Fitting a nanobody to a bacterial nuclease

How does a binder cover a protein surface where greasy side chains lie beside charged ones? Burying hydrocarbon is generally rewarding, but burying a charge without a partner is costly. Here a nanobody meets such a surface on a GIY-YIG nuclease family protein from Escherichia coli. All structures and binding effects come from computer models, not measurements.

Target: MKQQYLYLVYAVNRHTGNNAIKLGFTTNPSQRLQQLCKRNKHWQYSAMAVFKHPTKNYVKDDEQRIHEHFKRDRISSSYSFSESPTEHYNSYIDVDIFNTLIKLGYEWVNAPIQQQVPQSAMFEWC

Starting nanobody: QVQLVESGGGLVQAGGSLRLSCAASGITSRINARGWYRQAPGKERELVAGITIEEGTTYYADSVKGRFTISRDNAKNTVYLQMNSLKPEDTAVYYCAALALGGLLREYWGQGTQVTVSS

Here is the predicted structure of the unmutated complex.
């Protein structure tokens, strides 16, 4: 089984301008970010943090546990008409989700891109 | 608004020890994790060790477990990497990093410090 990762990604609602974070899983973080940037007409994504479990290759169950734990913090919006409902949360709980990931044994492994960083401090992932 | 300054790198013989320091200055209240990464010539940058600020939970790459220890001094806003039983394959530029959360995801990086382990 391929290594699965959990990720947090910063998002802005294209319709409302509201800020959010998305929690998801993937076997390929770089490809997932590209897909998110190109394929979502409701959310503009940027700034992904990636997490790996040192002994688990399968992390989907942990993702589901986190979604269930934070379900009261989901964004409810009239503009959430996505064909695939997404797990977007108010951005202020990013610390709580991060701490939960660490308690579950995940490691932050998002290494910076090795190149000349632009004048801005943040990479534009999209 | 966060600056990270590494120190403590240098040349050491195999089996030796070094202690790296990473002092943080600026607005540090949103920093939730600190860590050390390294990059050897021709290789991708890799995680070495990390620590969560609120809970103090530590984690390590398999290649350094039992030899390296990350720790912190909150009064000085400083994290340390104690590197024992150094091997030539530990030779790399070591970067400290910080992850800030709280509604905006920001990564901060130091300039790097060279660690060279000779046989």
């Amino acid at each position: 089984m391929k290594q699965q990762y959990l990720y947090l990604v910063y998002a802005v609602n294209r319709h409302t301008g509201n800020n959010a974070i998305k929690l998801g899983f993937t076997t390929n973080p770089s490809q997932r970010l590209q897909q998110l940037c190109k394929r979502n007409k409701h959310w503009q994504y940027s700034a992904m943090a990636v997490f790996k479990h040192p002994t688990k290759n399968y992390v989907k169950d942990d993702e589901q546990r986190i979604h269930e734990h934070f379900k009261r913090d989901r964004i409810s919006s009239s503009y959430s008409f996505s064909e695939s409902p997404t797990e977007h949360y108010n951005s202020y709980i990013d610390v709580d989700i991060f701490n939960t990931l660490i308690k579950l044994g995940y490691e932050w492994v998002n290494a910076p891109i090795q190149q000349q960083v632009p004048q801005s401090a943040m990479f534009e992932w999209c | 608004q966060v600056q990270l300054v590494e120190s403590g790198g240098g040349l050491v013989q195999a089996g030796g020890s070094l202690r790296l320091s990473c002092a943080a200055s600026g607005i540090t209240s949103r920093i939730n994790a600190r860590g050390w990464y390294r990059q050897a010539p021709g290789k991708e940058r890799e995680l070495v060790a990390g620590i969560t600020i609120e809970e103090g939970t530590t984690y390590y790459a398999d290649s350094v477990k039992g030899r390296f220890t990350i720790s912190r001094d909150n009064a000085k806003n400083t994290v340390y990497l104690q590197m024992n039983s150094l091997k030539p394959e530990d030779t790399a530029v070591y970067y400290c990093a910080a992850l800030a959360l709280g509604g905006l995801l920001r990564e901060y990086w130091g300039q790097g410090t060279q660690v060279t382990v000779s046989s």

Numbering is sequential along each chain, not by an antibody scheme. Replacements are always in the nanobody, and each variant is compared with the parent, the best design so far.

What does L101W do to the CDR3 leucine that rests against target D94, V95 and F98? The modelled interface deteriorates. No reliable pose emerges, so the cause is uncertain, but tryptophan may be too bulky for this helical patch.

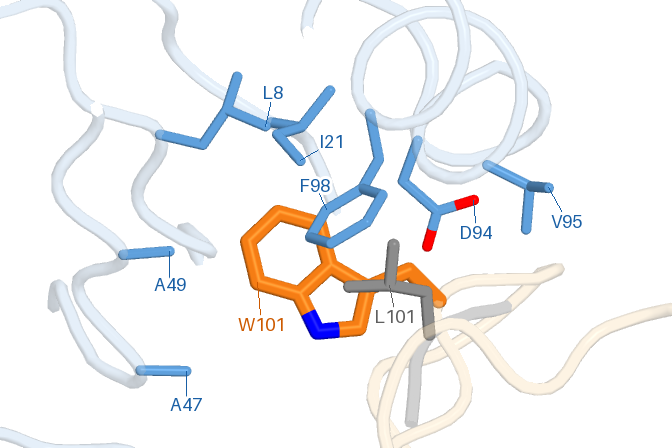
L101W is shown near target D94, V95 and F98, with the old side chain gray, the new one orange and target residues blue. In every panel, a dashed line is a polar contact in that particular model; the text counts only contacts that most of the models share.

In CDR2, E55 forms a salt bridge with target K103. How does E55T fare? It is predicted to be deleterious. The variant cannot be placed with confidence, though a short, neutral threonine would be expected to forfeit the charge pairing.

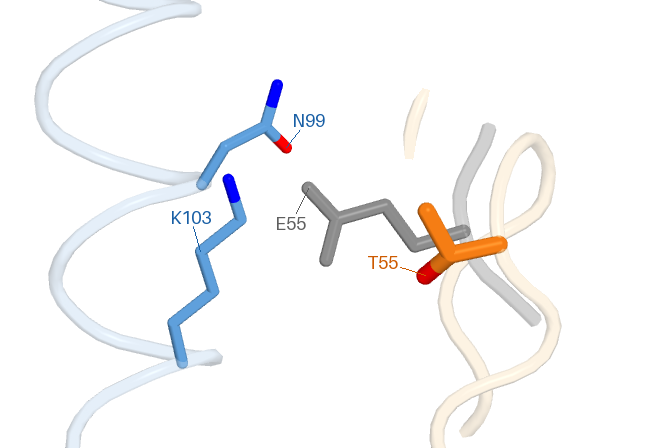
E55T is laid onto the parent's pose near target N99 and K103.

What follows from Y59T + L105E, where the CDR2 tyrosine touches target E107 and the CDR3 leucine lies on target A47 and A49? The calculation disfavors the pair and gives no dependable pose. Losing the ring or putting a charge against the alanines could each be responsible.

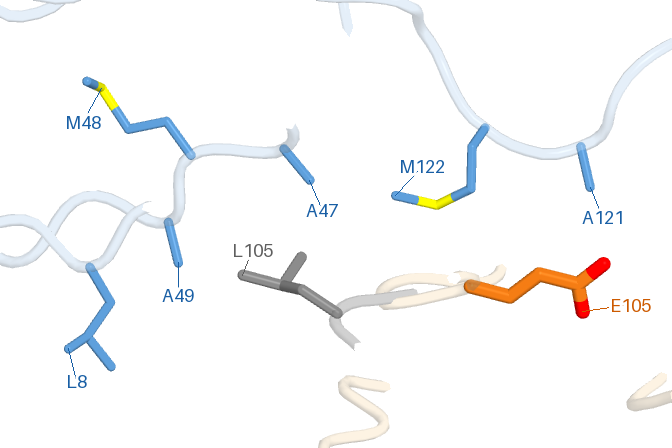
L105E is laid onto the parent's pose near target L8, A47, M48 and A49.

How does a positive charge, L105K alone, suit the leucine's place on those alanines? The modelled interface deteriorates. Its geometry is unresolved, but the alanine methyl groups would offer lysine nothing to compensate for lost water.

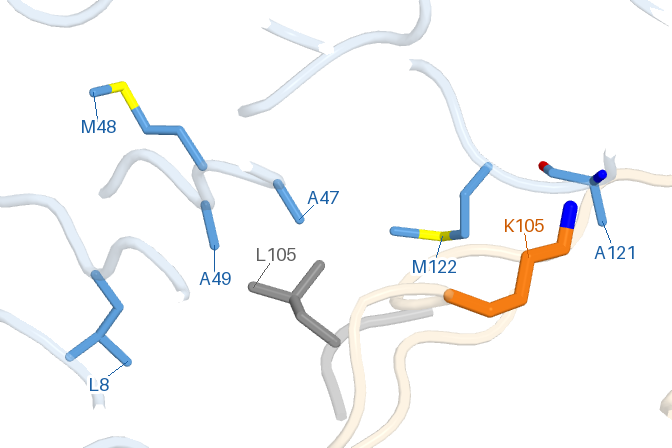
L105K is laid onto the parent's pose near target L8, A47, M48 and A49.

L101A + L104S shortens the leucine on target D94, V95 and F98, along with another that only grazes D94. What is the effect? It is predicted to be deleterious, and no trustworthy pose results. Lost hydrophobic cover at 101 is plausible, although the replacements are not tested separately.

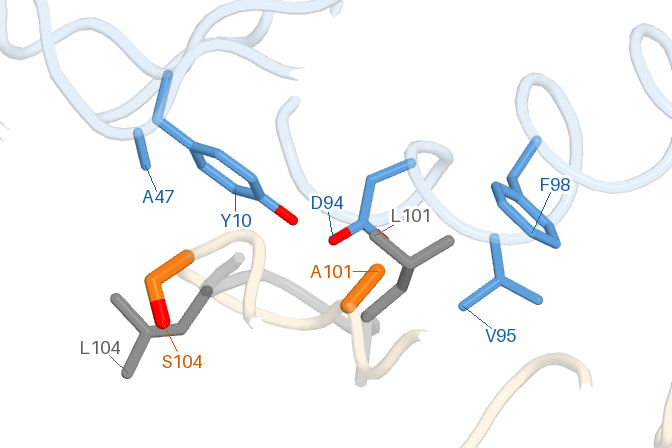
L101A + L104S is shown near target Y10, D94, V95 and F98.

What about L105R, which puts arginine where leucine meets target A47 and A49? This variant is disfavored by the calculation. Its placement is uncertain, but the result agrees with the idea that this nonpolar patch accommodates charge poorly.

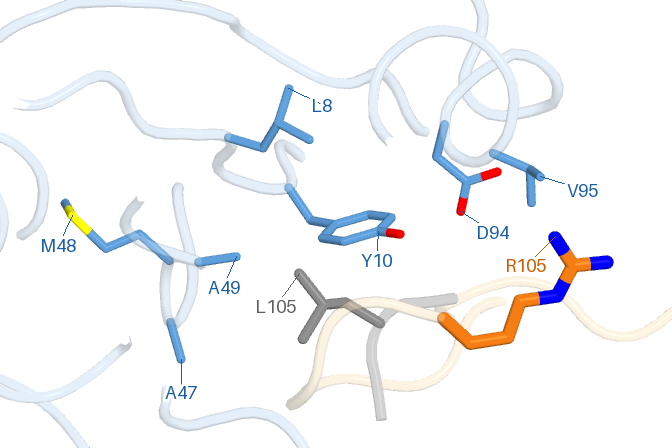
L105R is shown near target L8, Y10, A47 and A49.

A33 in CDR1 touches target F98, and L105 still lies on target A47 and A49. What happens with A33F + L105F? The modelled interface improves greatly, and this variant becomes the parent. F33 reaches target F98, I102 and W108, while F105 meets target L8, Y10, M48 and A49. The pose shifts: the backbones of nanobody G102 and G103 release target D94, and G102 bonds to target Y10 instead. Nanobody Y59 gains a hydrogen bond to target E107, and T57 meets target K103. Fuller hydrophobic packing probably explains the gain, but neither ring can claim it alone.

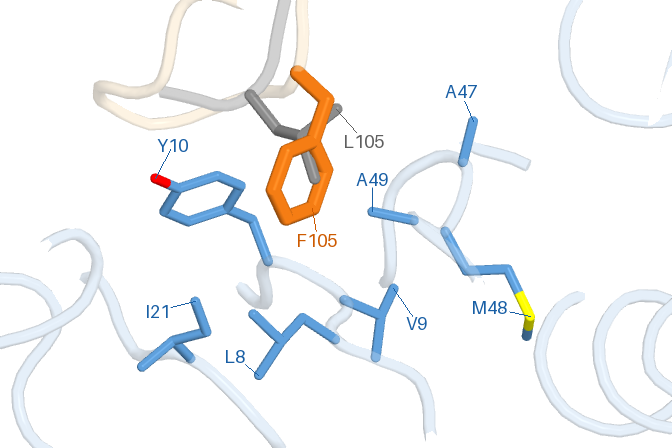
L105F is shown near target L8, Y10, M48 and A49.

What does G102S do to the CDR3 glycine whose backbone now bonds to target Y10? The calculation disfavors it. Serine only brushes target Y10 and D94, and the hydrogen bond is gone. The loop may need glycine's flexibility to present its backbone.

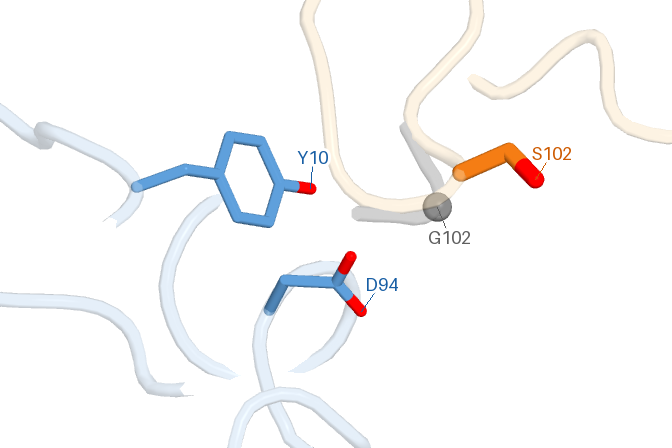
G102S is shown near target Y10 and D94.

Its neighbor G103 makes only glancing contact with target Y10 and D94. How does G103Y fare? It is predicted to be strongly deleterious. Tyrosine settles against target V12, the pose shifts, and nanobody G102 regains its bond to target D94. Accommodating the ring may disturb the wider fit.

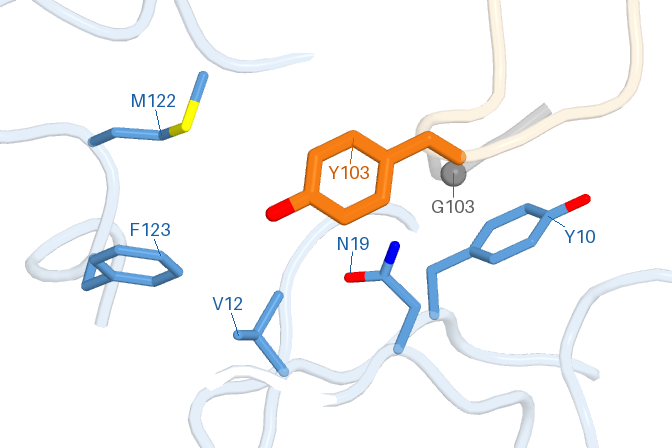
G103Y is shown near target Y10, V12 and N19.

What comes of L101R + G103T, changing that same glycine and the leucine on target D94, V95 and F98? The modelled interface deteriorates sharply, leaving no credible pose. Charge beside V95 and F98 may be costly, or a branched threonine may strain the loop.

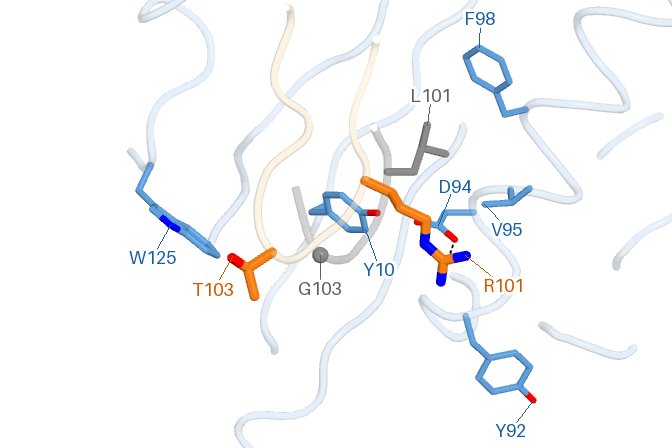
L101R + G103T is shown near target Y10, D94, V95 and F98.

T52 in CDR2 contacts target N99 and I102, while F105 covers target L8, Y10, M48 and A49. What does T52A + F105L do? It is predicted to be roughly neutral, and the parent stays. Alanine keeps target I102, and leucine touches target Y10 and A47 through A49. Hydrogen bonds form from nanobody E54 to target N99 and from G102 to target D94, while nanobody Y59 loses its bond and F33 leaves target I102. Leucine thus seems adequate at 105, hinting that F33 supplied much of the earlier gain, though T52A clouds the comparison.

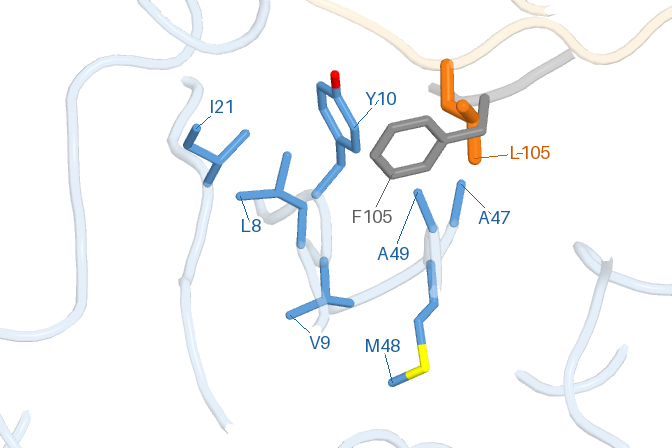
F105L is shown near target L8, Y10, A47 and A49.

Nanobody T57 lies against target K103, and the nanobody's own E107, in CDR3, against target W108. How does T57R + E107Y perform? The calculation strongly disfavors it. With no convincing pose, repulsion between arginine and K103 and crowding by tyrosine both remain conjectures.

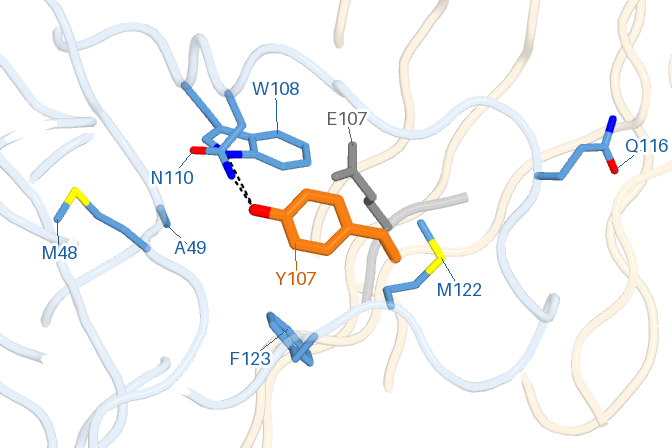
E107Y is shown near target W108 and N110.

What does G103R make of the glycine that skims target Y10 and D94? The modelled interface improves, and this variant is the new parent. Arginine only grazes target Y10, N19 and W125, but nanobody N32 gains a hydrogen bond to target N99, and the G102 backbone regains target D94. A flexible side chain may fit at this edge where a ring does not. The contacts do not fully explain the gain, since the D94 bond also appears with G103Y.

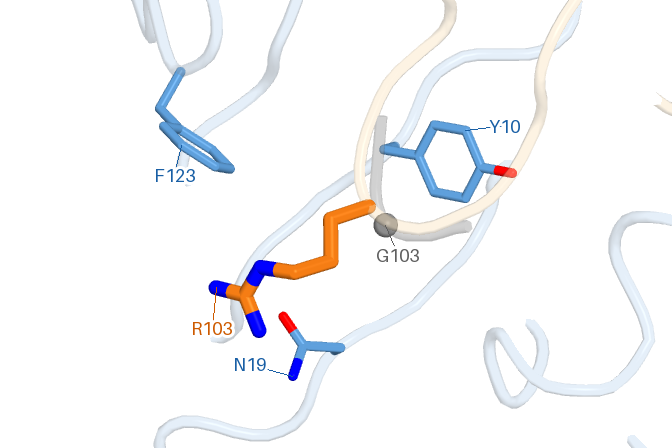
G103R is shown near target Y10, N19 and F123.

Nanobody Y59 rests on target G105 and E107 and hydrogen-bonds to the latter, while A97 in CDR3 scarcely reaches target W108. What follows from Y59V + A97S? The pair is predicted to be deleterious. Valine holds no steady contact, and serine remains as marginal as alanine. Losing the tyrosine's reach is the likelier cause, though it is not isolated.

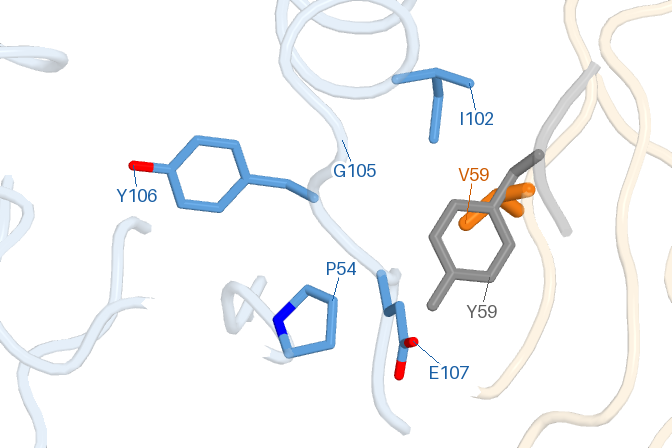
Y59V is shown near target I102, G105 and E107.

And if Y59H replaces that same tyrosine on target G105 and E107? The calculation favors it, making it the parent. Histidine keeps those contacts, including the hydrogen bond, while nanobody N32 loses its bond to target N99 and T57 leaves target I102. A compact polar ring may sit more comfortably here, but the contacts alone do not account for the improvement.

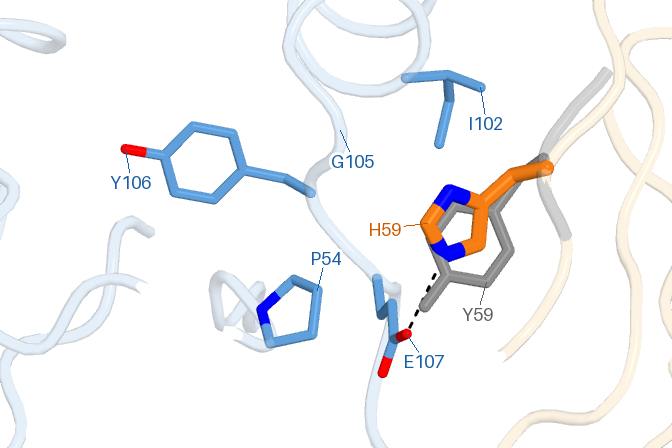
Y59H is shown near target I102, G105 and E107.

What does L101Y do to the leucine on target D94, V95 and F98? The modelled interface deteriorates badly. Tyrosine retains these neighbors and adds target Y10, and nanobody T57 returns to target I102, but nanobody E55 now lies near the like-charged target D96. That repulsion, or strain from the larger ring, may outweigh the added contact.

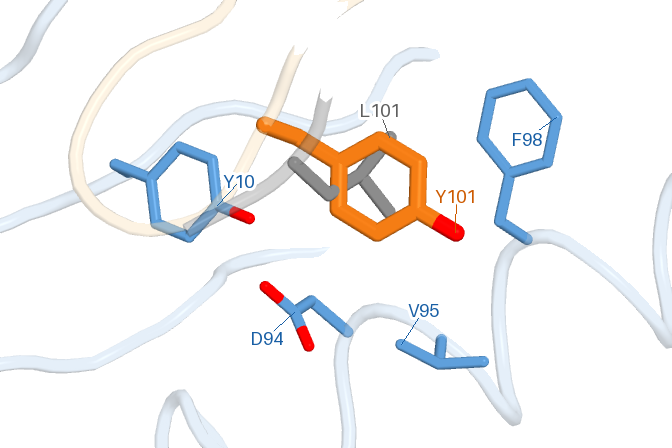
L101Y is shown near target Y10, D94, V95 and F98.

The best design overall carries A33F + Y59H + G103R + L105F. The calculation favors it greatly over the start, though its predicted interface is only moderately confident.

Final nanobody: QVQLVESGGGLVQAGGSLRLSCAASGITSRINFRGWYRQAPGKERELVAGITIEEGTTHYADSVKGRFTISRDNAKNTVYLQMNSLKPEDTAVYYCAALALGRLFREYWGQGTQVTVSS

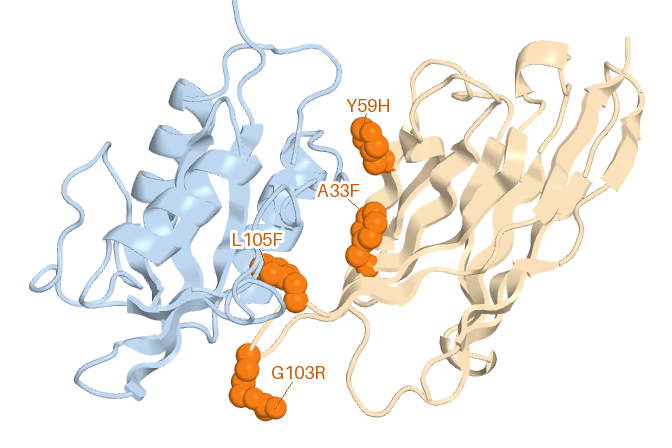
The final complex is shown with the target pale blue, the nanobody pale orange and the side chains that differ from the start as orange spheres.

What does this target want from a binder? The predictions favor hydrophobic cover over target V95, F98, I102 and W108, supplied by nanobody F33, L99 and L101. Leucine is preferred at 101, where every variant carrying a larger, smaller or charged residue fares worse. On the target strands around L8, Y10 and A49, they favor phenylalanine or leucine at nanobody 105 and disfavor charge.

Around this core, the predictions favor glutamate at nanobody 55 opposite target K103, a hydrogen-bonding ring at 59 opposite target E107, preferably histidine, and glycine at 102, whose backbone bonds to target Y10 and D94. At nanobody 103 they favor arginine and argue against tyrosine. Short side chains at 59 and the combination T57R + E107Y also look worth avoiding, although that evidence comes only from paired replacements.